Biochemist: The target is the contact-dependent growth inhibition system immunity protein from Streptomyces.

Target sequence: MTSVNRCRRCDQGRIVACRVRGRQDRVLVCEECDTVWESDQAPQATPPHLILEEYLARFGLPGLWSELEWLEAAPLPEAIRNLAGGYFHQDYDLDSGTPRQAVEAYGDEEPPEAVAALRAAVTELLAANPSERELARLWLGQAGAAYDPRDEGITMSRWFGLVLKVMEERE

Starting minibinder: QNYISDYFYLRKLFRKADPGDVEMFRRVHARLEQIMREIRRYGVEISEADARGIRELYDAAAAAIAAN

Predicted complex (target, then binder):
Amino acid sequence: MTSVNRCRRCDQGRIVACRVRGRQDRVLVCEECDTVWESDQAPQATPPHLILEEYLARFGLPGLWSELEWLEAAPLPEAIRNLAGGYFHQDYDLDSGTPRQAVEAYGDEEPPEAVAALRAAVTELLAANPSERELARLWLGQAGAAYDPRDEGITMSRWFGLVLKVMEERE
Amino acid sequence: QNYISDYFYLRKLFRKADPGDVEMFRRVHARLEQIMREIRRYGVEISEADARGIRELYDAAAAAIAAN
Repeated sequence: MTSVNRCRRCDQGRIVACRVRGRQDRVLVCEECDTVWESDQAPQATPPHLILEEYLARFGLPGLWSELEWLEAAPLPEAIRNLAGGYFHQDYDLDSGTPRQAVEAYGDEEPPEAVAALRAAVTELLAANPSERELARLWLGQAGAAYDPRDEGITMSRWFGLVLKVMEERE
Repeated sequence: QNYISDYFYLRKLFRKADPGDVEMFRRVHARLEQIMREIRRYGVEISEADARGIRELYDAAAAAIAAN
């Protein structure tokens, strides 16, 4: 599986999430042209103003990739991955019938802490006000669910809202 | 080809299996062995946490088989 995280400036490089060693600052950096975006939304929000050397100079550091710690893409919470993989696998409809019934099966079959974890994870996800495209990438891409709510005219945000509602009914 | 999604499904099956369901344990064990082999063969990038989870479930399935 290949990430579609291509640099908007050079059209060649992959955007990598990084952190300066010993600091909490998070940046996105193109592997090919060293362009830096200082926020998670930088490729969409504003043009980049810096290259890696200029950015690191702010901290008195040499302009070297060795000054950066690679961050894996923020891991999708285990609860969401467990729902998608365990309950929305390729043949989920043979086991559970409808998508709502599969979500209900999670609520009925998982331990209470897993139900609480899923509720908390979806609450946090929706609170970040993510786009429909971001939610689809998370659910279908990162988590690997075999069910796409959009095929039934359901937005991704409404789908996660239904998941949240089902979990709340069981607590 | 989503090995991590498959792992979560196999974990659910293992958890729900009766302790004497040796055929389910064999199925889970064999599938995880195949997944680990393909990850290695094709150089699939997975996190250390995910790799550990796969290995732990593989070992648990083997122990469940041996207990029967």

Structural biologist: All structures and effects here are computed, not measured by experiment.

Biochemist: The first candidate is E45R, in a binder loop where the glutamate makes no steady contact with the target. What happens?

Structural biologist: It is predicted to be neutral. The arginine only grazes the target's W70, probably too little to matter, so the starting sequence remains the working design.

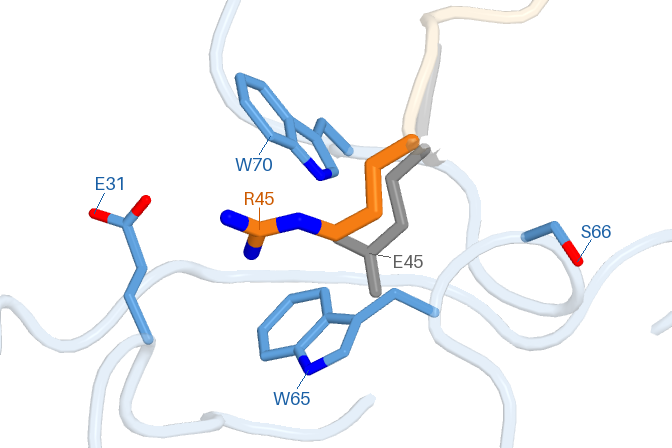
E45R near target W65 and W70, with the old binder overlaid on the new pose (old side chain gray, new orange, target residues blue). Dashes in these pictures mark polar contacts in a single prediction; some don't hold up in repeat predictions, and the text doesn't count them.

Biochemist: What about S5F? This serine in the binder's first helix lightly touches target G85, A143 and G144.

Structural biologist: That is predicted to destabilize the complex, and the serine stays. The ring rests against A143 and G144, but the binder shifts, which suggests too little room for it.

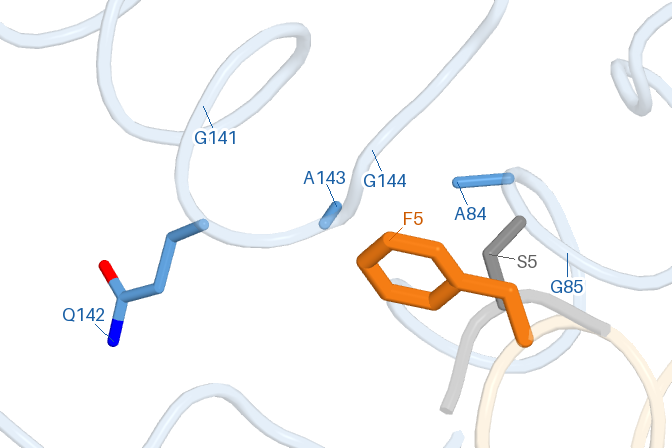
S5F beside target G85, A143 and G144.

Biochemist: In the binder's third helix, D50 forms a salt bridge with target R81. How does D50T fare?

Structural biologist: It is predicted to diminish binding and is dropped. The binder's placement becomes uncertain, plausibly because threonine has no charge to pair with R81.

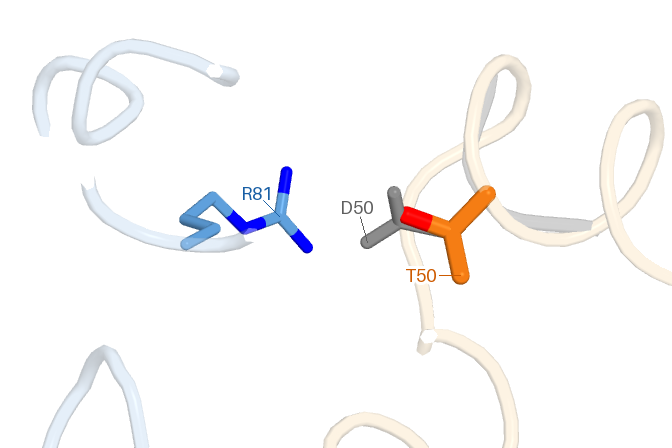
D50T and target R81, with the variant placed on the earlier pose.

Biochemist: Binder K12, in the first helix, lies against target G86 and Y87 and hydrogen-bonds to the G86 backbone. And K12Q?

Structural biologist: The substitution is predicted to be deleterious, so lysine stays. Glutamine keeps the packing but loses the hydrogen bond, and binder R15 loses its own to target Y87 and the E109 backbone. A longer, positively charged donor seems to suit this spot.

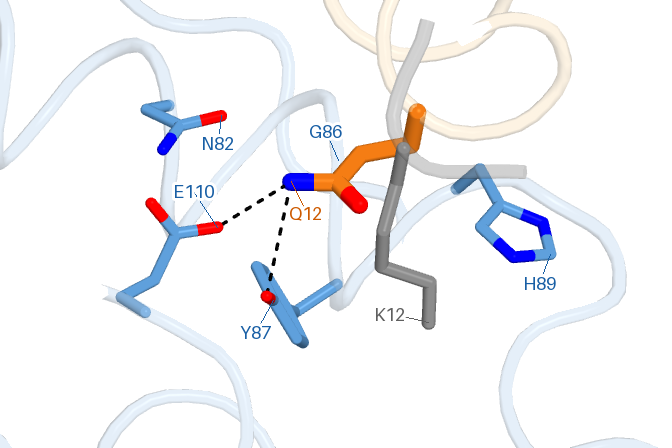
K12Q with target G86, Y87 and E110.

Biochemist: Next door, binder R11 makes a salt bridge with target E78. What does R11I do?

Structural biologist: It is predicted to destabilize the complex greatly and is set aside. No reliable binding geometry emerges. Isoleucine is short and uncharged, so it presumably leaves E78 without a partner.

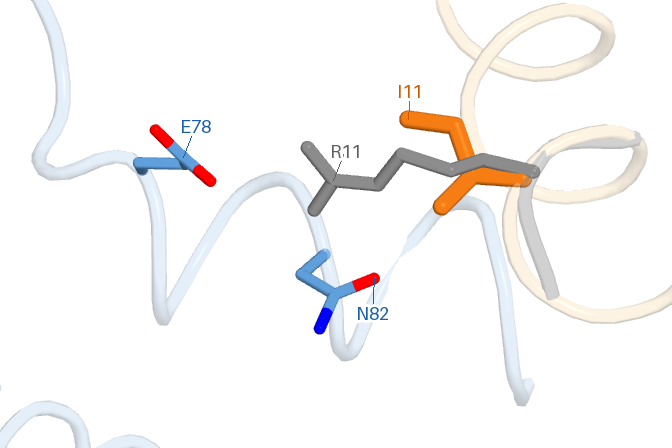
R11I facing target E78 and N82, with the variant placed on the earlier pose.

Biochemist: D50F puts an aromatic ring in place of the aspartate paired with target R81. What follows?

Structural biologist: Binding is predicted to diminish sharply, so the aspartate remains. The model cannot place this variant with confidence. Rings can stack on arginine, but here that apparently does not replace the charge pair.

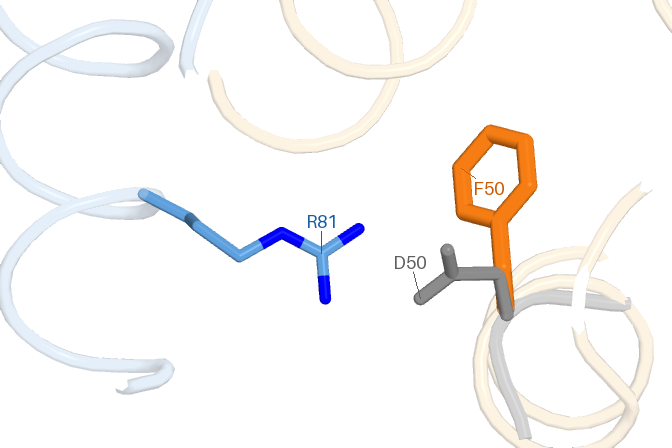
D50F and target R81, with the variant placed on the earlier pose.

Biochemist: Binder Y9, in the first helix, packs against target G86 and H89. How about Y9N?

Structural biologist: It is predicted to be deleterious and is not kept. The arrangement of the complex is doubtful, but a small polar amide probably cannot cover the surface that the ring does.

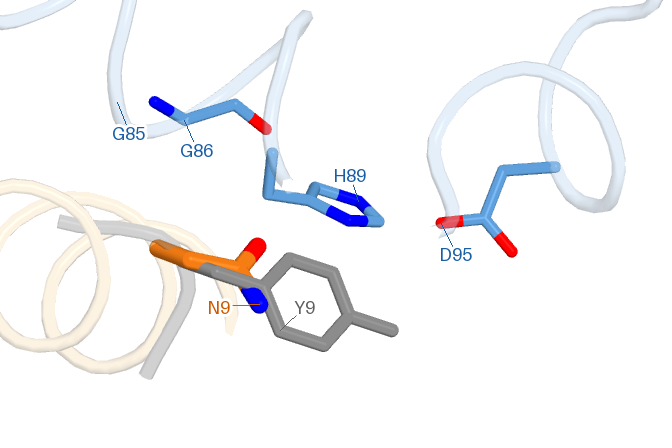
Y9N near target G86 and H89.

Biochemist: And D50Q, which gives the binder an amide where it had the salt bridge to target R81?

Structural biologist: This candidate is predicted to destabilize the complex and is discarded. Glutamine merely brushes R81, and binder R15 loses its hydrogen bond to the target's E109 backbone. With threonine and phenylalanine also falling short, the negative charge looks like what matters.

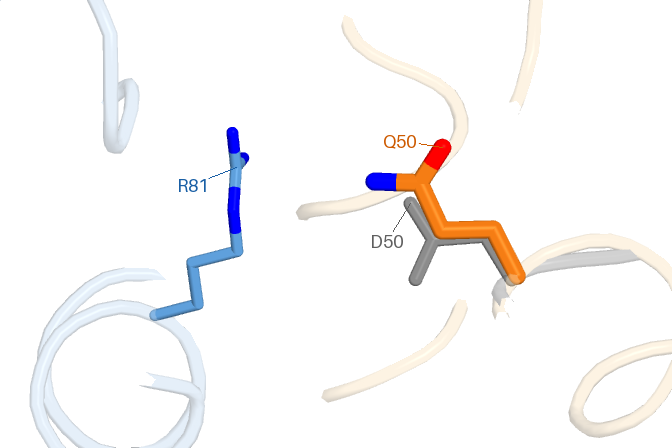
D50Q and target R81, with the old binder overlaid on the new pose.

Biochemist: F8, in the binder's first helix, sits against target E78, R81, N82 and G85. What is the effect of F8M?

Structural biologist: It is predicted to be strongly deleterious, and phenylalanine stays. There is no trustworthy pose to inspect. Glycine's lack of a side chain leaves room on that target helix, and a flat ring may fill it better than flexible methionine.

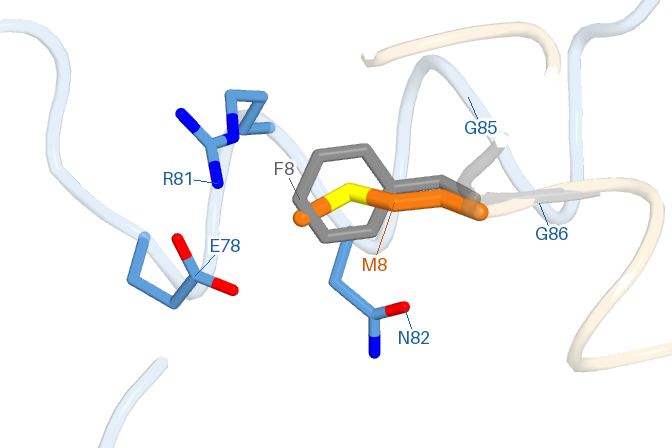
F8M with target E78, R81, N82 and G85.

Biochemist: F8L offers that same target patch a branched hydrophobic side chain instead of the ring. How does it compare?

Structural biologist: Leucine is predicted to diminish binding greatly, so it is passed over. The docking is again uncertain. Hydrophobicity alone seems insufficient without the ring's breadth.

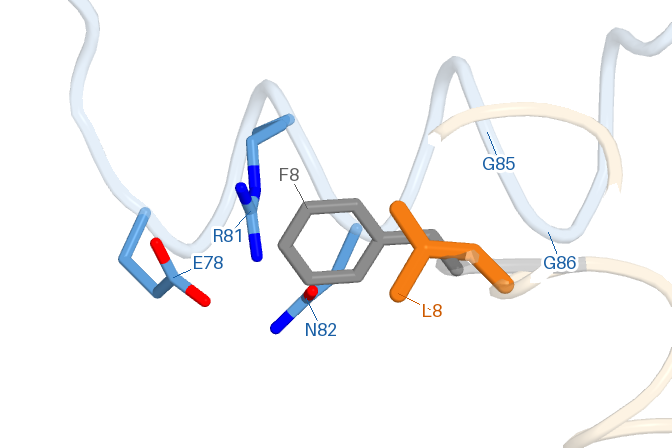
F8L with target E78, R81, N82 and G85.

Biochemist: Three of the target residues around binder F8 are polar: E78, R81 and N82. What comes of F8Q?

Structural biologist: The complex is predicted to be heavily destabilized, and the working design is unchanged. No dependable pose is found. Polar side chains also have carbon stems, and these probably offer the ring a packing surface that an amide uses poorly.

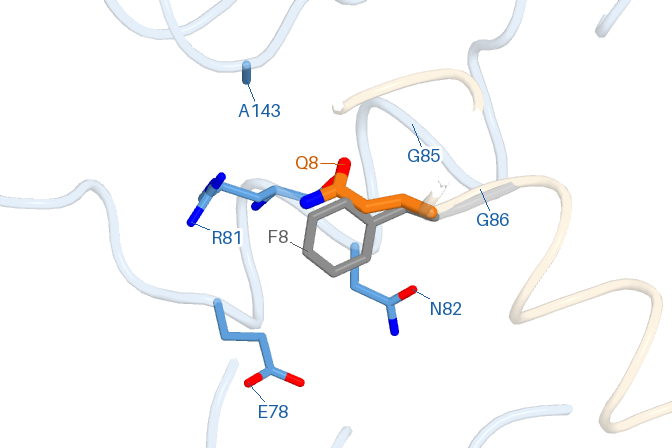
F8Q with target E78, R81, N82 and G85, the variant placed on the earlier pose.

Biochemist: Y9W enlarges the binder ring that lies on target G86 and H89. What does that do?

Structural biologist: It is predicted to be neutral, so tyrosine is retained. Tryptophan keeps both contacts and reaches target D91 and Y92, while binder D6 gains a hydrogen bond to H89. The site evidently has room, but the contacts don't explain why there is no net gain.

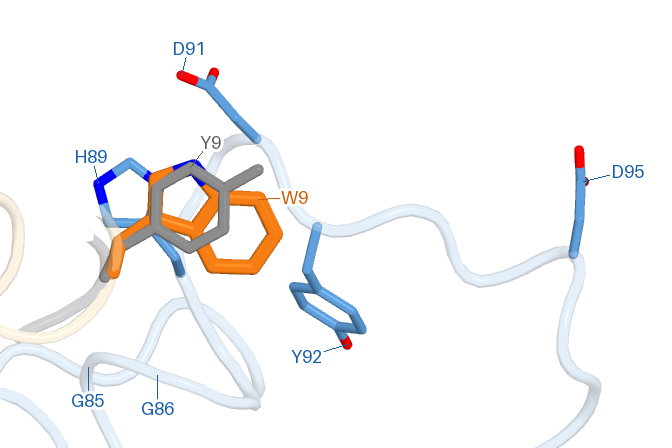
Y9W with target G86, H89, D91 and Y92.

Biochemist: And Y9A, which trims that tyrosine against G86 and H89 to a methyl group?

Structural biologist: That is predicted to diminish binding severely and is rejected. The binder has no well-defined placement, likely because alanine leaves this patch uncovered.

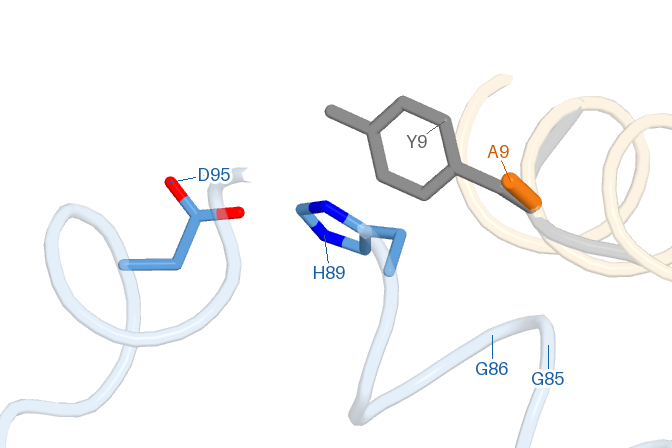
Y9A near target G86 and H89.

Biochemist: Y9M presents a long, nonpolar chain to the same two target residues. How does it fare?

Structural biologist: Methionine is predicted to destabilize the complex, though less than alanine, and is not adopted. The pose is unreliable. Its slender, flexible chain may replace only part of the ring's packing.

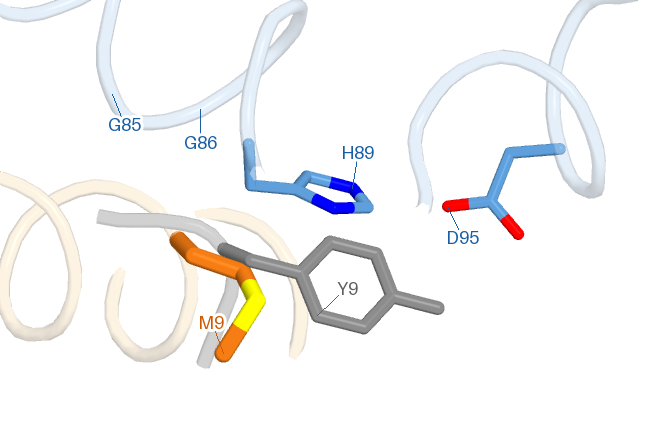
Y9M near target G86 and H89.

Biochemist: What about Y9L, with a branched side chain taking the ring's place by G86 and H89?

Structural biologist: It is predicted to leave binding essentially unchanged, and the working design keeps tyrosine. Leucine packs against H89 alone. So aromaticity seems optional here, perhaps because compact hydrophobic bulk against the histidine is enough.

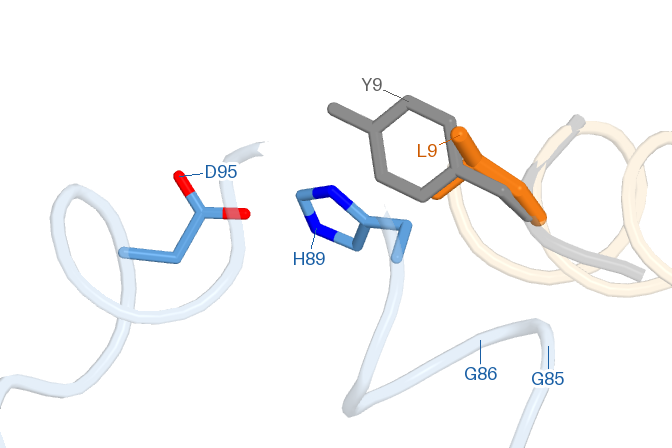
Y9L near target G86 and H89.

Biochemist: Y9Q swaps the tyrosine on G86 and H89 for a longer amide than asparagine. What is the result?

Structural biologist: It is predicted to be highly deleterious and is left behind. The binding mode is unresolved. Both amides presumably lack the needed nonpolar surface, though the contacts don't explain why glutamine fares worse.

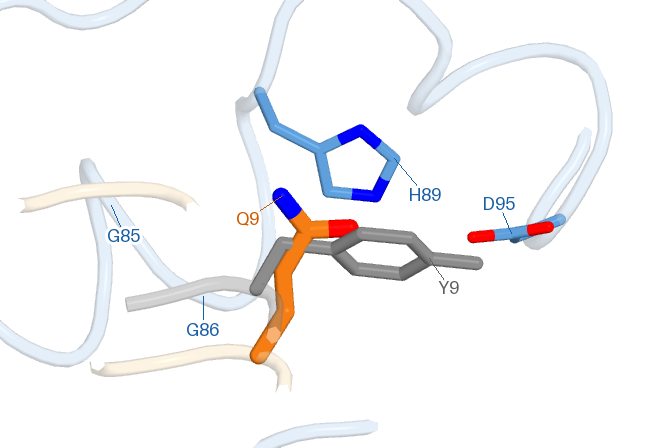
Y9Q near target G86 and H89.

Biochemist: S5A removes the hydroxyl from the binder serine that skims target G85, A143 and G144. What happens?

Structural biologist: It is predicted to boost binding, and this candidate becomes the working design. Alanine settles against G144, and binder N2 gains a hydrogen bond to the target's Q142 backbone. A methyl group probably fits where phenylalanine forces a shift, and alanine also favors helix formation.

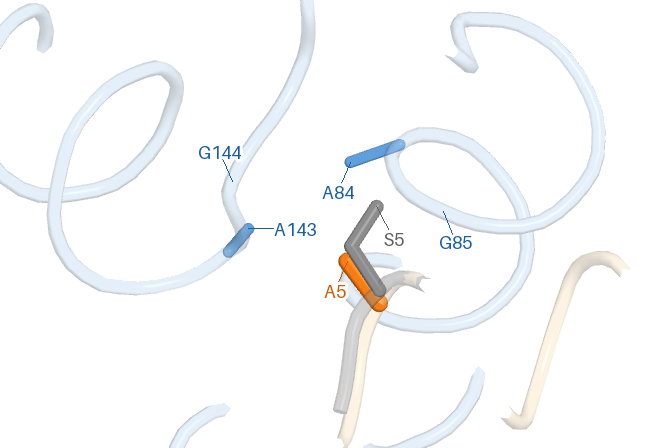
S5A beside target G85, A143 and G144.

Biochemist: On top of S5A comes K12R. The binder's lysine packs against target G86 and Y87 and hydrogen-bonds to the G86 backbone. What does arginine do?

Structural biologist: It is predicted to stabilize the complex further and joins the working design. Arginine keeps those contacts and adds a salt bridge with target E109, although binder R15 loses its hydrogen bond to Y87 and its salt bridge with E110. The broad, charged guanidinium group can likely serve G86 and E109 at once, outweighing those losses.

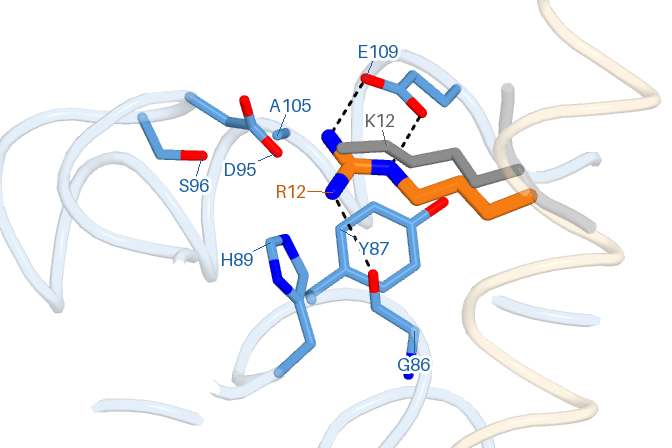
K12R with target G86, Y87 and E109.

Biochemist: Which design comes out best overall?

Structural biologist: S5A+K12R, which is predicted to stabilize the complex greatly relative to the start and has a confidently modelled interface.

Final sequence: QNYIADYFYLRRLFRKADPGDVEMFRRVHARLEQIMREIRRYGVEISEADARGIRELYDAAAAAIAAN

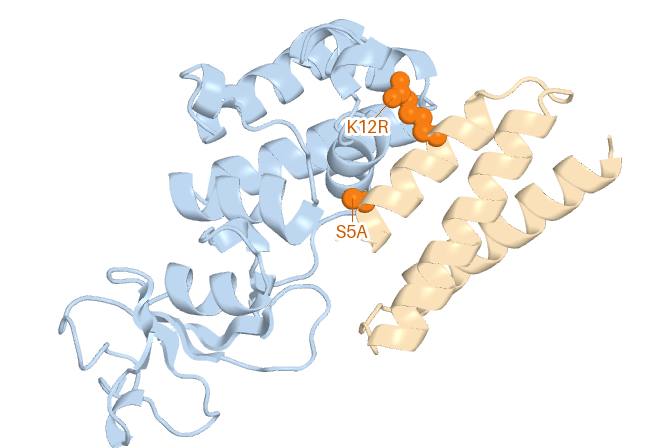
The whole final complex, with the target pale blue, the binder pale orange and the side chains changed by S5A+K12R as orange spheres.

Biochemist: So what does this target want from a binder?

Structural biologist: The predictions favor a first helix that lays nonpolar side chains against the target's glycines, flanked by complementary charges. Binder position 8 wants phenylalanine over target E78, R81, N82 and G85. Position 9 wants a ring or leucine against H89, and position 5 a small alanine against G144.

For charge, they favor binder R11 opposite target E78, R12 reaching the G86 backbone and E109, and D50 from the third helix opposite R81. In the final model, binder K16 also pairs with E109, and N2 hydrogen-bonds to the backbones of target G141 and Q142, though neither is tested by substitution.

They argue against a bulky ring at position 5, against methionine, leucine or glutamine at 8, against alanine, methionine or amides at 9, and against removing the charge at 11, 12 or 50.